Student: What surface does this 68-residue minibinder cover on its target, Immunity protein 50 from Micromonosporaceae?

Tutor: It covers a face of strands and adjoining loops, where aromatic side chains lie among charged ones. Every structure and binding outcome we discuss is computed, not measured.

Student: The target sequence is MREAEDEDALDVRELVPVEGGTWGGLLFDNPRVGLAPHLTWSFRFPFEEVIRDYGSSQIFLDIEWLPLPGASWGNMTGQAIRGVGEPAESSVCFFQHHQYDLIDLEIVEQRDLWIHARATLTGDLDGLGMDPVTADAWLRFTGIRVYLSDITSAESALARLQEFTAPEGLSYTPTPNSPSFRFEPADS

The starting binder is MRRRLQLLLAIVANVLEALGLDLDDFSMTFRDDDPHRLVIELTSEDGTTFTFTADDDREVYVTVREAR

Predicted structure:
Amino acid sequence: MREAEDEDALDVRELVPVEGGTWGGLLFDNPRVGLAPHLTWSFRFPFEEVIRDYGSSQIFLDIEWLPLPGASWGNMTGQAIRGVGEPAESSVCFFQHHQYDLIDLEIVEQRDLWIHARATLTGDLDGLGMDPVTADAWLRFTGIRVYLSDITSAESALARLQEFTAPEGLSYTPTPNSPSFRFEPADS
Amino acid sequence: MRRRLQLLLAIVANVLEALGLDLDDFSMTFRDDDPHRLVIELTSEDGTTFTFTADDDREVYVTVREAR
């Protein structure tokens, strides 16, 4: 007997890649819990919208808070990690985020602002019904945000960012109502 | 998603400290019913509301609505 699969369940055949994937960085600290300044990376792999009777959902495979020792925004080629969990987080968004346990990520090649990235998520923690989930795409760099609790100016934020990555080619982009400082590629 | 909440909470604490406000004077409401946004609202006894929102790009926005 075919179990009545939840008709809302995501089918692997519905994971159809689309353009528009992105990657970027976040320099963050939280002195209140002893978390020192550290630079982490995020990656978003988009898929086609999926439609159900009650609405539609954009689908993303997201990797967030990923530390990549030795990586810099202009020098990502060859970065690879396997079986990585905390502090990194990963999910597939299908109406809501469905968490995964472990991340494999490989950056095959970087061409200017674009990286060719391959990801595999394993350990379906929230019961999406797919394990593993994979993505392979060219992702466009969107910049680095700086949120450090002791920084109140873009100039100071840039000075701190230089301790973690080469800032050449990045310029400050004002973001109203945001306490972070965003740095994007020039002419982006 | 846990770390996005940690980002929001760090910002809440820093904003309140900068304004000389005490978190104990607010009721806190957490909302995650929109998969593209994580929201913390702080409401004081006089009805003043701070809204902190983290979007899918991990950008955090802060708005204030005074009681009326």
């Amino acid at each position: 007997m075919r179990e009545a699969e939840d008709e809302d369940a995501l089918d692997v055949r519905e994971l159809v890649p689309v353009e528009g994937g992105t990657w970027g960085g976040l320099l963050f600290d939280n002195p209140r819990v002893g978390l020192a300044p550290h630079l982490t990376w995020s990656f978003r792999f988009p898929f086609e919208e999926v439609i159900r009777d009650y609405g539609s959902s954009q689908i993303f495979l997201d990797i967030e808070w990923l530390p990549l020792p030795g990586a810099s925004w202009g020098n990502m080629t060859g970065q690879a990690i396997r079986g990585v969990g905390e502090p990194a987080e990963s999910s597939v968004c299908f109406f809501q985020h469905h968490q995964y346990d472990l991340i494999d990520l490989e950056i095959v090649e970087q061409r200017d602002l674009w990286i060719h990235a391959r990801a595999t998520l394993t350990g379906d923690l929230d019961g999406l019904g797919m394990d593993p989930v994979t993505a392979d795409a060219w992702l466009r760099f969107t910049g680095i945000r700086v949120y450090l609790s002791d920084i109140t100016s873009a100039e100071s934020a840039l000075a701190r960012l230089q301790e973690f990555t080469a800032p050449e080619g990045l310029s400050y982009t004002p973001t109203p109502n945001s306490p972070s400082f965003r740095f994007e590629p020039a002419d982006s | 998603m846990r770390r996005r909440l940690q980002l929001l909470l760090a910002i809440v604490a820093n904003v309140l400290e900068a304004l000389g406000l005490d978190l104990d004077d607010f009721s806190m409401t957490f909302r995650d019913d929109d998969p593209h946004r994580l929201v913390i609202e702080l409401t004081s006894e006089d009805g003043t509301t701070f809204t902190f929102t983290a979007d899918d790009d991990r950008e955090v926005y802060v708005t204030v609505r005074e009681a009326r």

How do they meet?

Tutor: The binder's first helix lies against target F28, W65 and Y147, while its fourth strand runs beside the target loop around S178. Each candidate is compared with the incumbent, the best design so far.

Student: What happens with the binder mutations Q6L and D56N?

Tutor: Predicted affinity is far lower. Q6, in the helix, only grazes target F28, while D56, in a loop, forms a salt bridge with target R44. Asparagine removes that charge, but the candidate has no reliable pose, so neither mutation can be singled out.

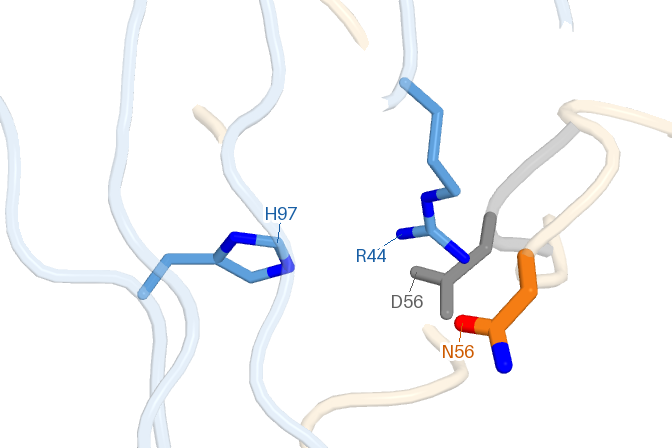
D56N near target R44 and H97, with the old side chain gray, the new one orange and target residues blue. Only one of the repeated predictions is pictured each time, with dashes for its possible hydrogen bonds; the text goes by what most predictions agree on, which may be fewer bonds.

Student: What about M1A with V62A?

Tutor: The modelled interface deteriorates sharply, leaving no trustworthy placement. Binder M1 and V62 make backbone hydrogen bonds to target E89 and N177, respectively. Alanine could keep those, so lost side-chain bulk, including V62's against target P179, is a plausible cause.

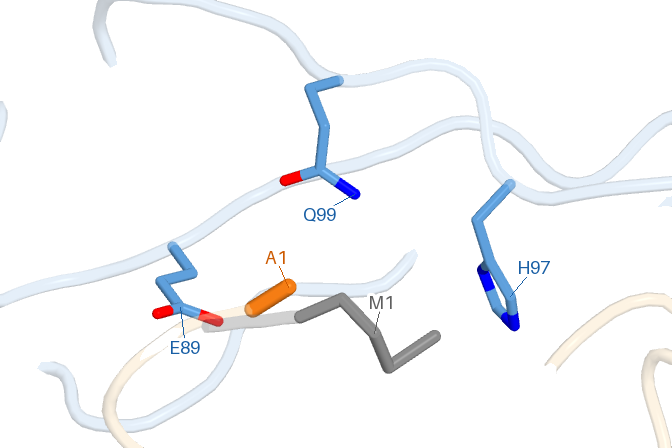
M1A beside target E89, H97 and Q99.

Student: And M1D with E59A?

Tutor: This pair is expected to hurt badly, and no dependable pose emerges. Binder E59, on the fourth strand, forms salt bridges with target R145 and R182 and a hydrogen bond with S178. Alanine can do none of that with its side chain. M1D may also contribute by putting an acid near target E89.

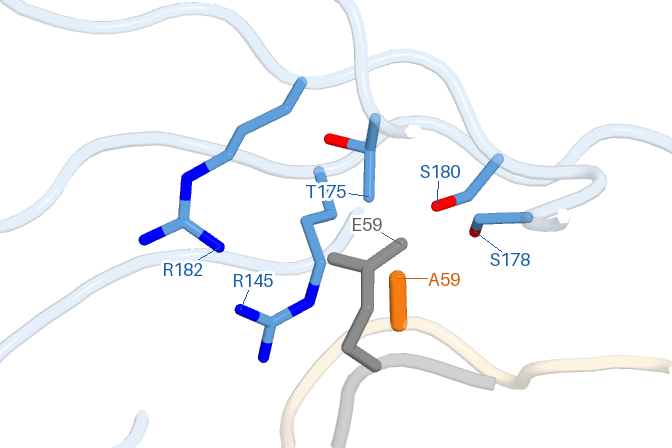
E59A, placed on the incumbent's pose, with target R145, S178 and R182.

Student: Suppose we take L7Q and E59Y?

Tutor: The candidate is far inferior by the score, and its position is uncertain. Binder L7 rests on target F28 and W65, where polar glutamine probably fits less well. Tyrosine, meanwhile, lacks the charge that pairs E59 with the target's arginines. Either loss could matter.

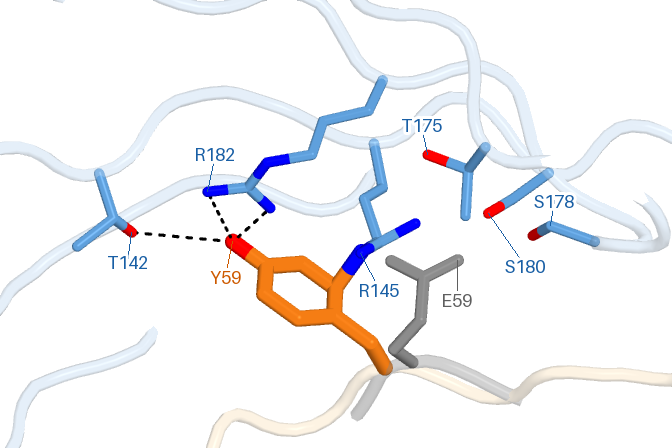
E59Y among target R145, S178 and R182.

Student: How do M1R and I11V fare?

Tutor: The modelled interaction gets much stronger, making this the incumbent. Binder R1 keeps the backbone bond to target E89 and adds contact with H97. In the helix, the smaller V11 retains target Y147 but gives up P179.

Elsewhere, binder R58 leaves target E64, settles against L26 and hydrogen-bonds to T40. That rearrangement may contribute, though neither mutation can take the credit alone.

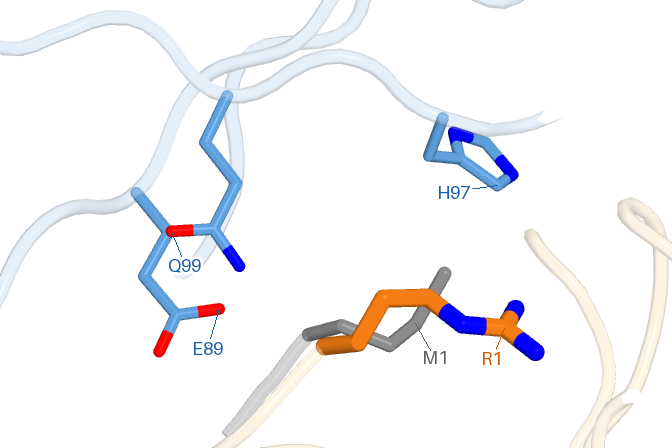
M1R near target E89, H97 and Q99.

Student: With those carried forward, what do H36Y and E59A do?

Tutor: Predicted affinity drops steeply, with no convincing pose. Binder H36, in a loop, hydrogen-bonds to target Q58 and touches F60, and tyrosine may fit differently. But E59 is the recurring suspect: every candidate replacing it fares badly, albeit always alongside another mutation.

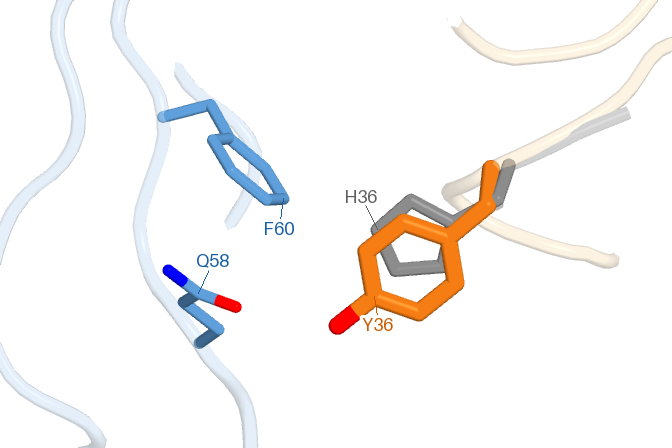
H36Y beside target Q58 and F60.

Student: What about N14M and R58K?

Tutor: The modelled interface deteriorates. Binder N14 hydrogen-bonds from the helix to target R32 and Y147, whereas methionine merely brushes L148 and S149. On the fourth strand, K58 gains a salt bridge with target E64 and a backbone bond to Y147, but loses arginine's contacts with L26 and T40. Keeping the charge does not preserve the hydrogen bonds of arginine's broad tip, and the new contacts apparently fail to offset the pair's losses.

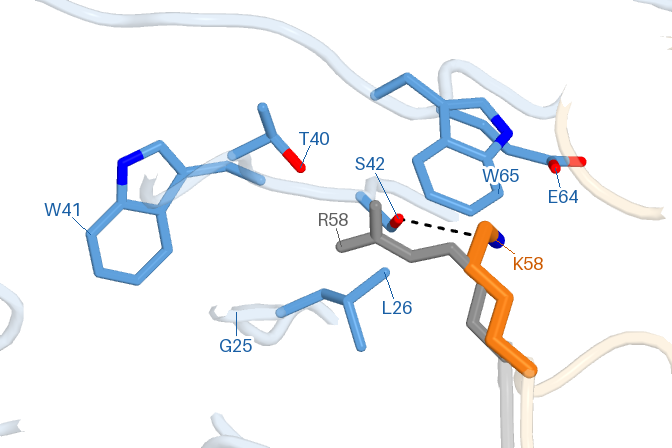
R58K with target L26, T40, E64 and W65.

Student: How about L7K together with D56S?

Tutor: These are expected to hurt greatly, and the binder cannot be placed reliably. Lysine brings a charge to where leucine meets target F28 and W65, and serine gives up the salt bridge to target R44. Burying a charge is generally costly, though that explanation remains an inference.

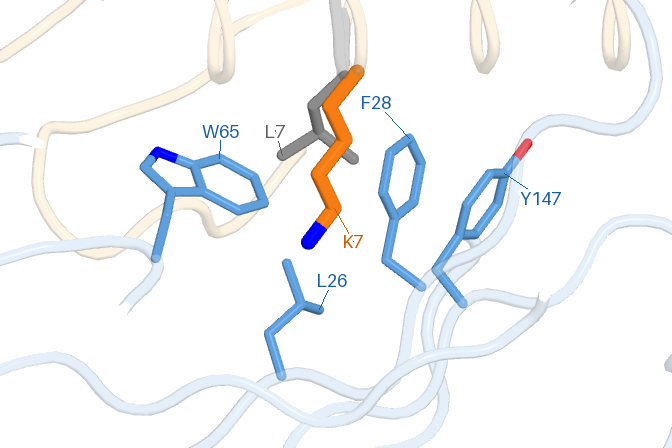
L7K, placed on the incumbent's pose, near target L26, F28, W65 and Y147.

Student: And R1Y with L7E?

Tutor: The modelled interaction gets weaker. Binder Y1 keeps arginine's contacts with target E89 and H97. E7 still touches target F28 and finds a salt bridge with R145, but loses W65, while binder R58 lets go of target L26 and T40. A new ion pair seems a poor exchange for that fit, although the tyrosine may share responsibility.

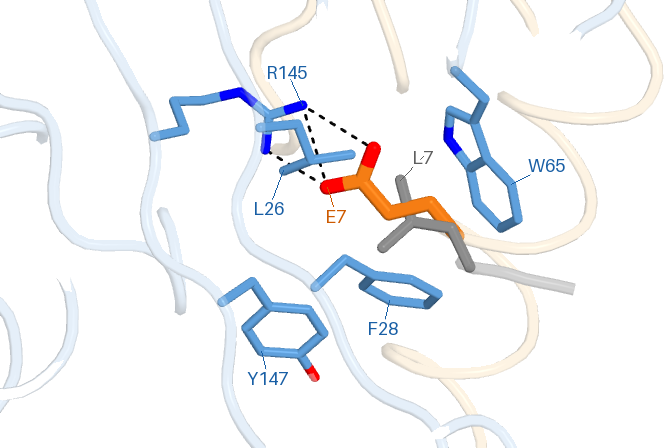
L7E among target F28, W65 and R145.

Student: What comes of R2Q and V60D?

Tutor: Predicted affinity is much lower, and the pose is unresolved. Glutamine forfeits binder R2's salt bridge with target E86. Binder V60 bonds through its backbone to target S178. Aspartate could keep that bond in principle, but it suits strands less well than valine and may disturb the alignment.

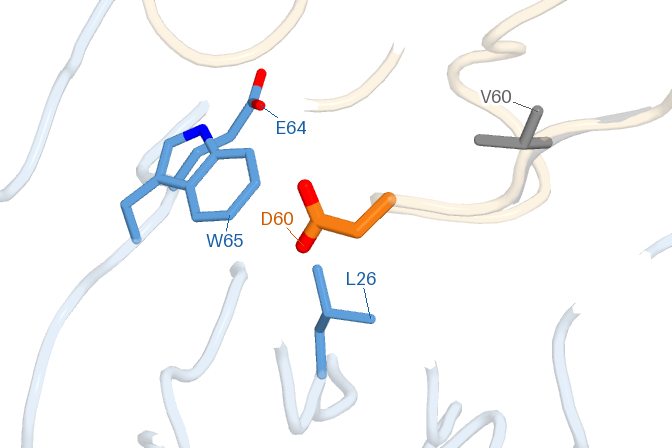
V60D, placed on the incumbent's pose, with target L26, E64 and W65.

Student: What do R4Q and H36S change?

Tutor: The candidate is about level by the score, so the incumbent stays. In the helix, binder R4's salt bridge with target E64 gives way to a glancing contact with W65. S36 loses target Q58 and F60 and finds no lasting partner. Those contacts look dispensable, though a new salt bridge between binder D57 and target R182 may compensate.

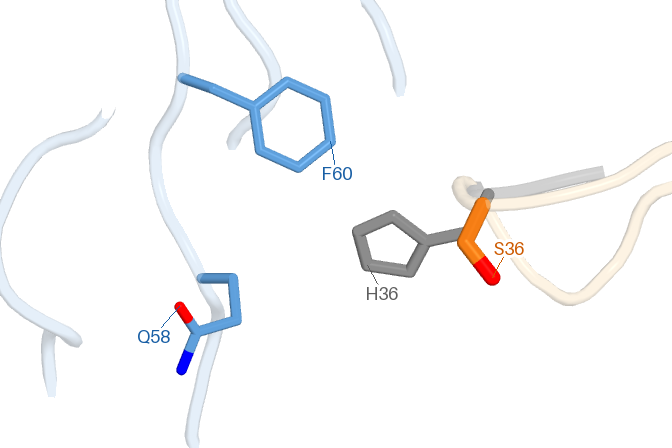
H36S near target Q58 and F60.

Student: And R4H combined with R58K?

Tutor: The modelled interface deteriorates severely, with no credible pose. Histidine is unlikely to keep R4's salt bridge to target E64, but the previous candidate tolerates losing it. Suspicion therefore leans toward R58K, which again removes the arginine bonded to target T40. A poor histidine fit remains possible.

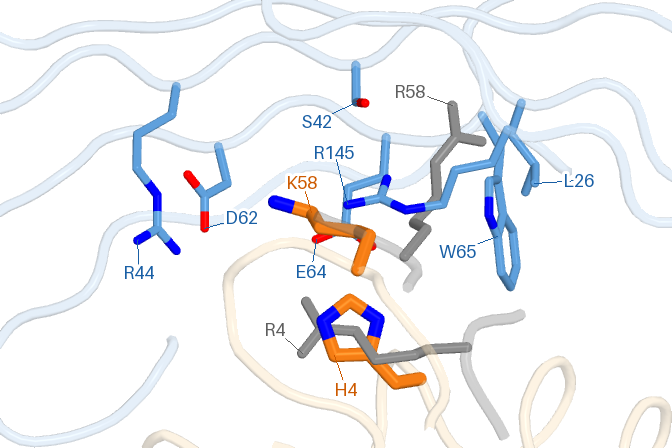
R58K and R4H with target L26, R44, E64 and W65.

Student: What is the outcome for L7F and D56Q?

Tutor: Predicted affinity is higher, and this becomes the incumbent. Binder F7 keeps target F28 and W65 and also reaches L26 and Y147. A larger nonpolar ring plausibly fills this aromatic patch better, consistent with the poorer candidates carrying glutamine, lysine or glutamate here.

Binder Q56 still lies against target R44. It loses the salt bridge, but also an unfavorable closeness of like charges with target D62. So an acid is not essential at 56, and charge loss alone may not explain the asparagine and serine results.

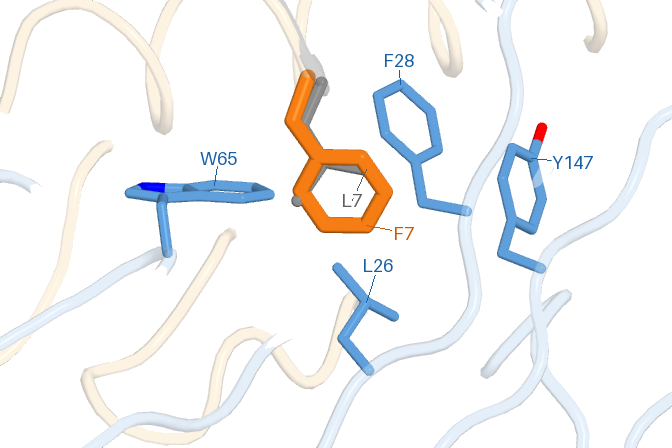
L7F among target L26, F28, W65 and Y147.

Student: Building on that, what about R2P and R4M?

Tutor: They are expected to help, and both pass into the new incumbent. Binder P2 rests against target E89 in place of a backbone hydrogen bond, and proline is often comfortable at the start of a helix. M4 lies on target W65, giving up the salt bridge with E64 but escaping the like charge of target R44.

Binder R1 now pairs with target E64 instead, releasing its backbone bond to E89, and binder Y61 gains a hydrogen bond to target R182. The benefit may come from this whole rearrangement.

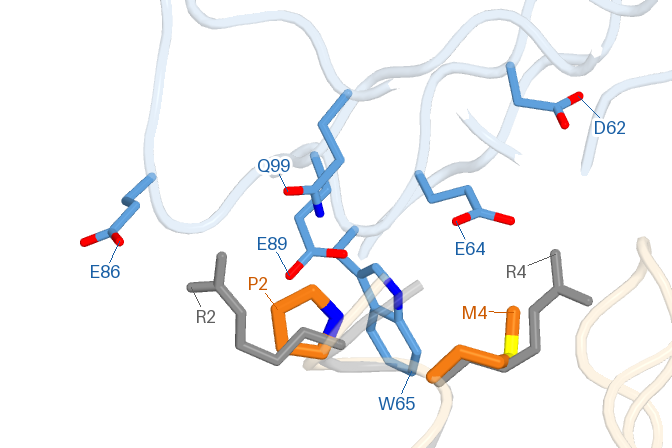
R4M and R2P near target E64, W65, E86 and E89.

Student: How do M4L and Y61S compare?

Tutor: The modelled interaction is essentially unchanged, and the incumbent stays. Binder L4 only skims target W65. On the fourth strand, S61 loses tyrosine's contacts with target T175 and R182 and just grazes N177. Binder H36 gains contact with target Q58, but the contacts do not clearly explain why the losses cost so little.

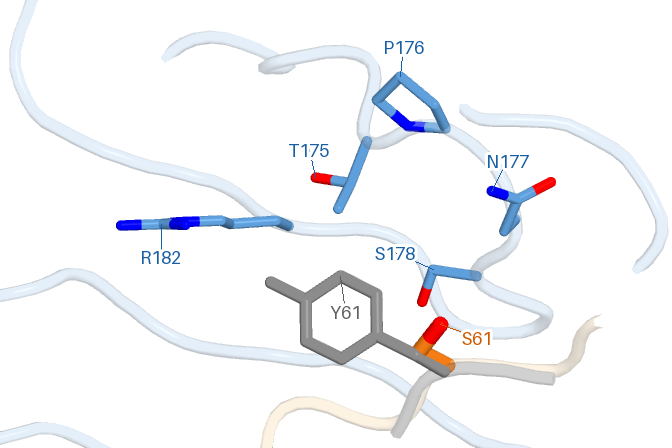
Y61S beside target T175, N177 and R182.

Student: Which design is best overall?

Tutor: The one carrying M1R, R2P, R4M, L7F, I11V and D56Q. It is far superior to the start by the score, and its interface is predicted with confidence.

Its sequence is RPRMLQFLLAVVANVLEALGLDLDDFSMTFRDDDPHRLVIELTSEDGTTFTFTADQDREVYVTVREAR

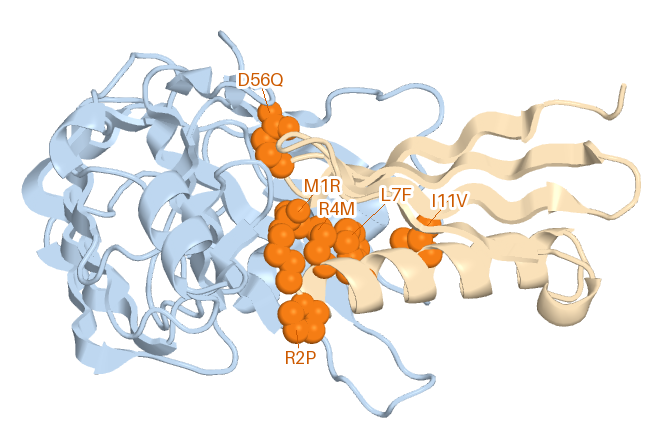
The final complex, with the target pale blue, the binder pale orange and side chains differing from the start as orange spheres.

Student: So what does this target want from a binder?

Tutor: With the caution that every mutation comes paired, the predictions favor a large nonpolar ring at binder position 7, against target L26, F28, W65 and Y147. They favor glutamate at 59 for target R145 and R182, arginine at 58 for target T40, and asparagine at 14 for target R32 and Y147. Valines at 60 and 62 suit the strand that bonds to the target's loop.

Arginine at 1, proline at 2 and valine at 11 belong to favored pairs, while 4, 36 and 61 tolerate some substitutions. The predictions argue against polar or charged side chains at 7, replacing E59, lysine at 58 and aspartate at 60. Here, a close nonpolar fit and well-placed hydrogen bonds appear to be worth more than simply adding salt bridges.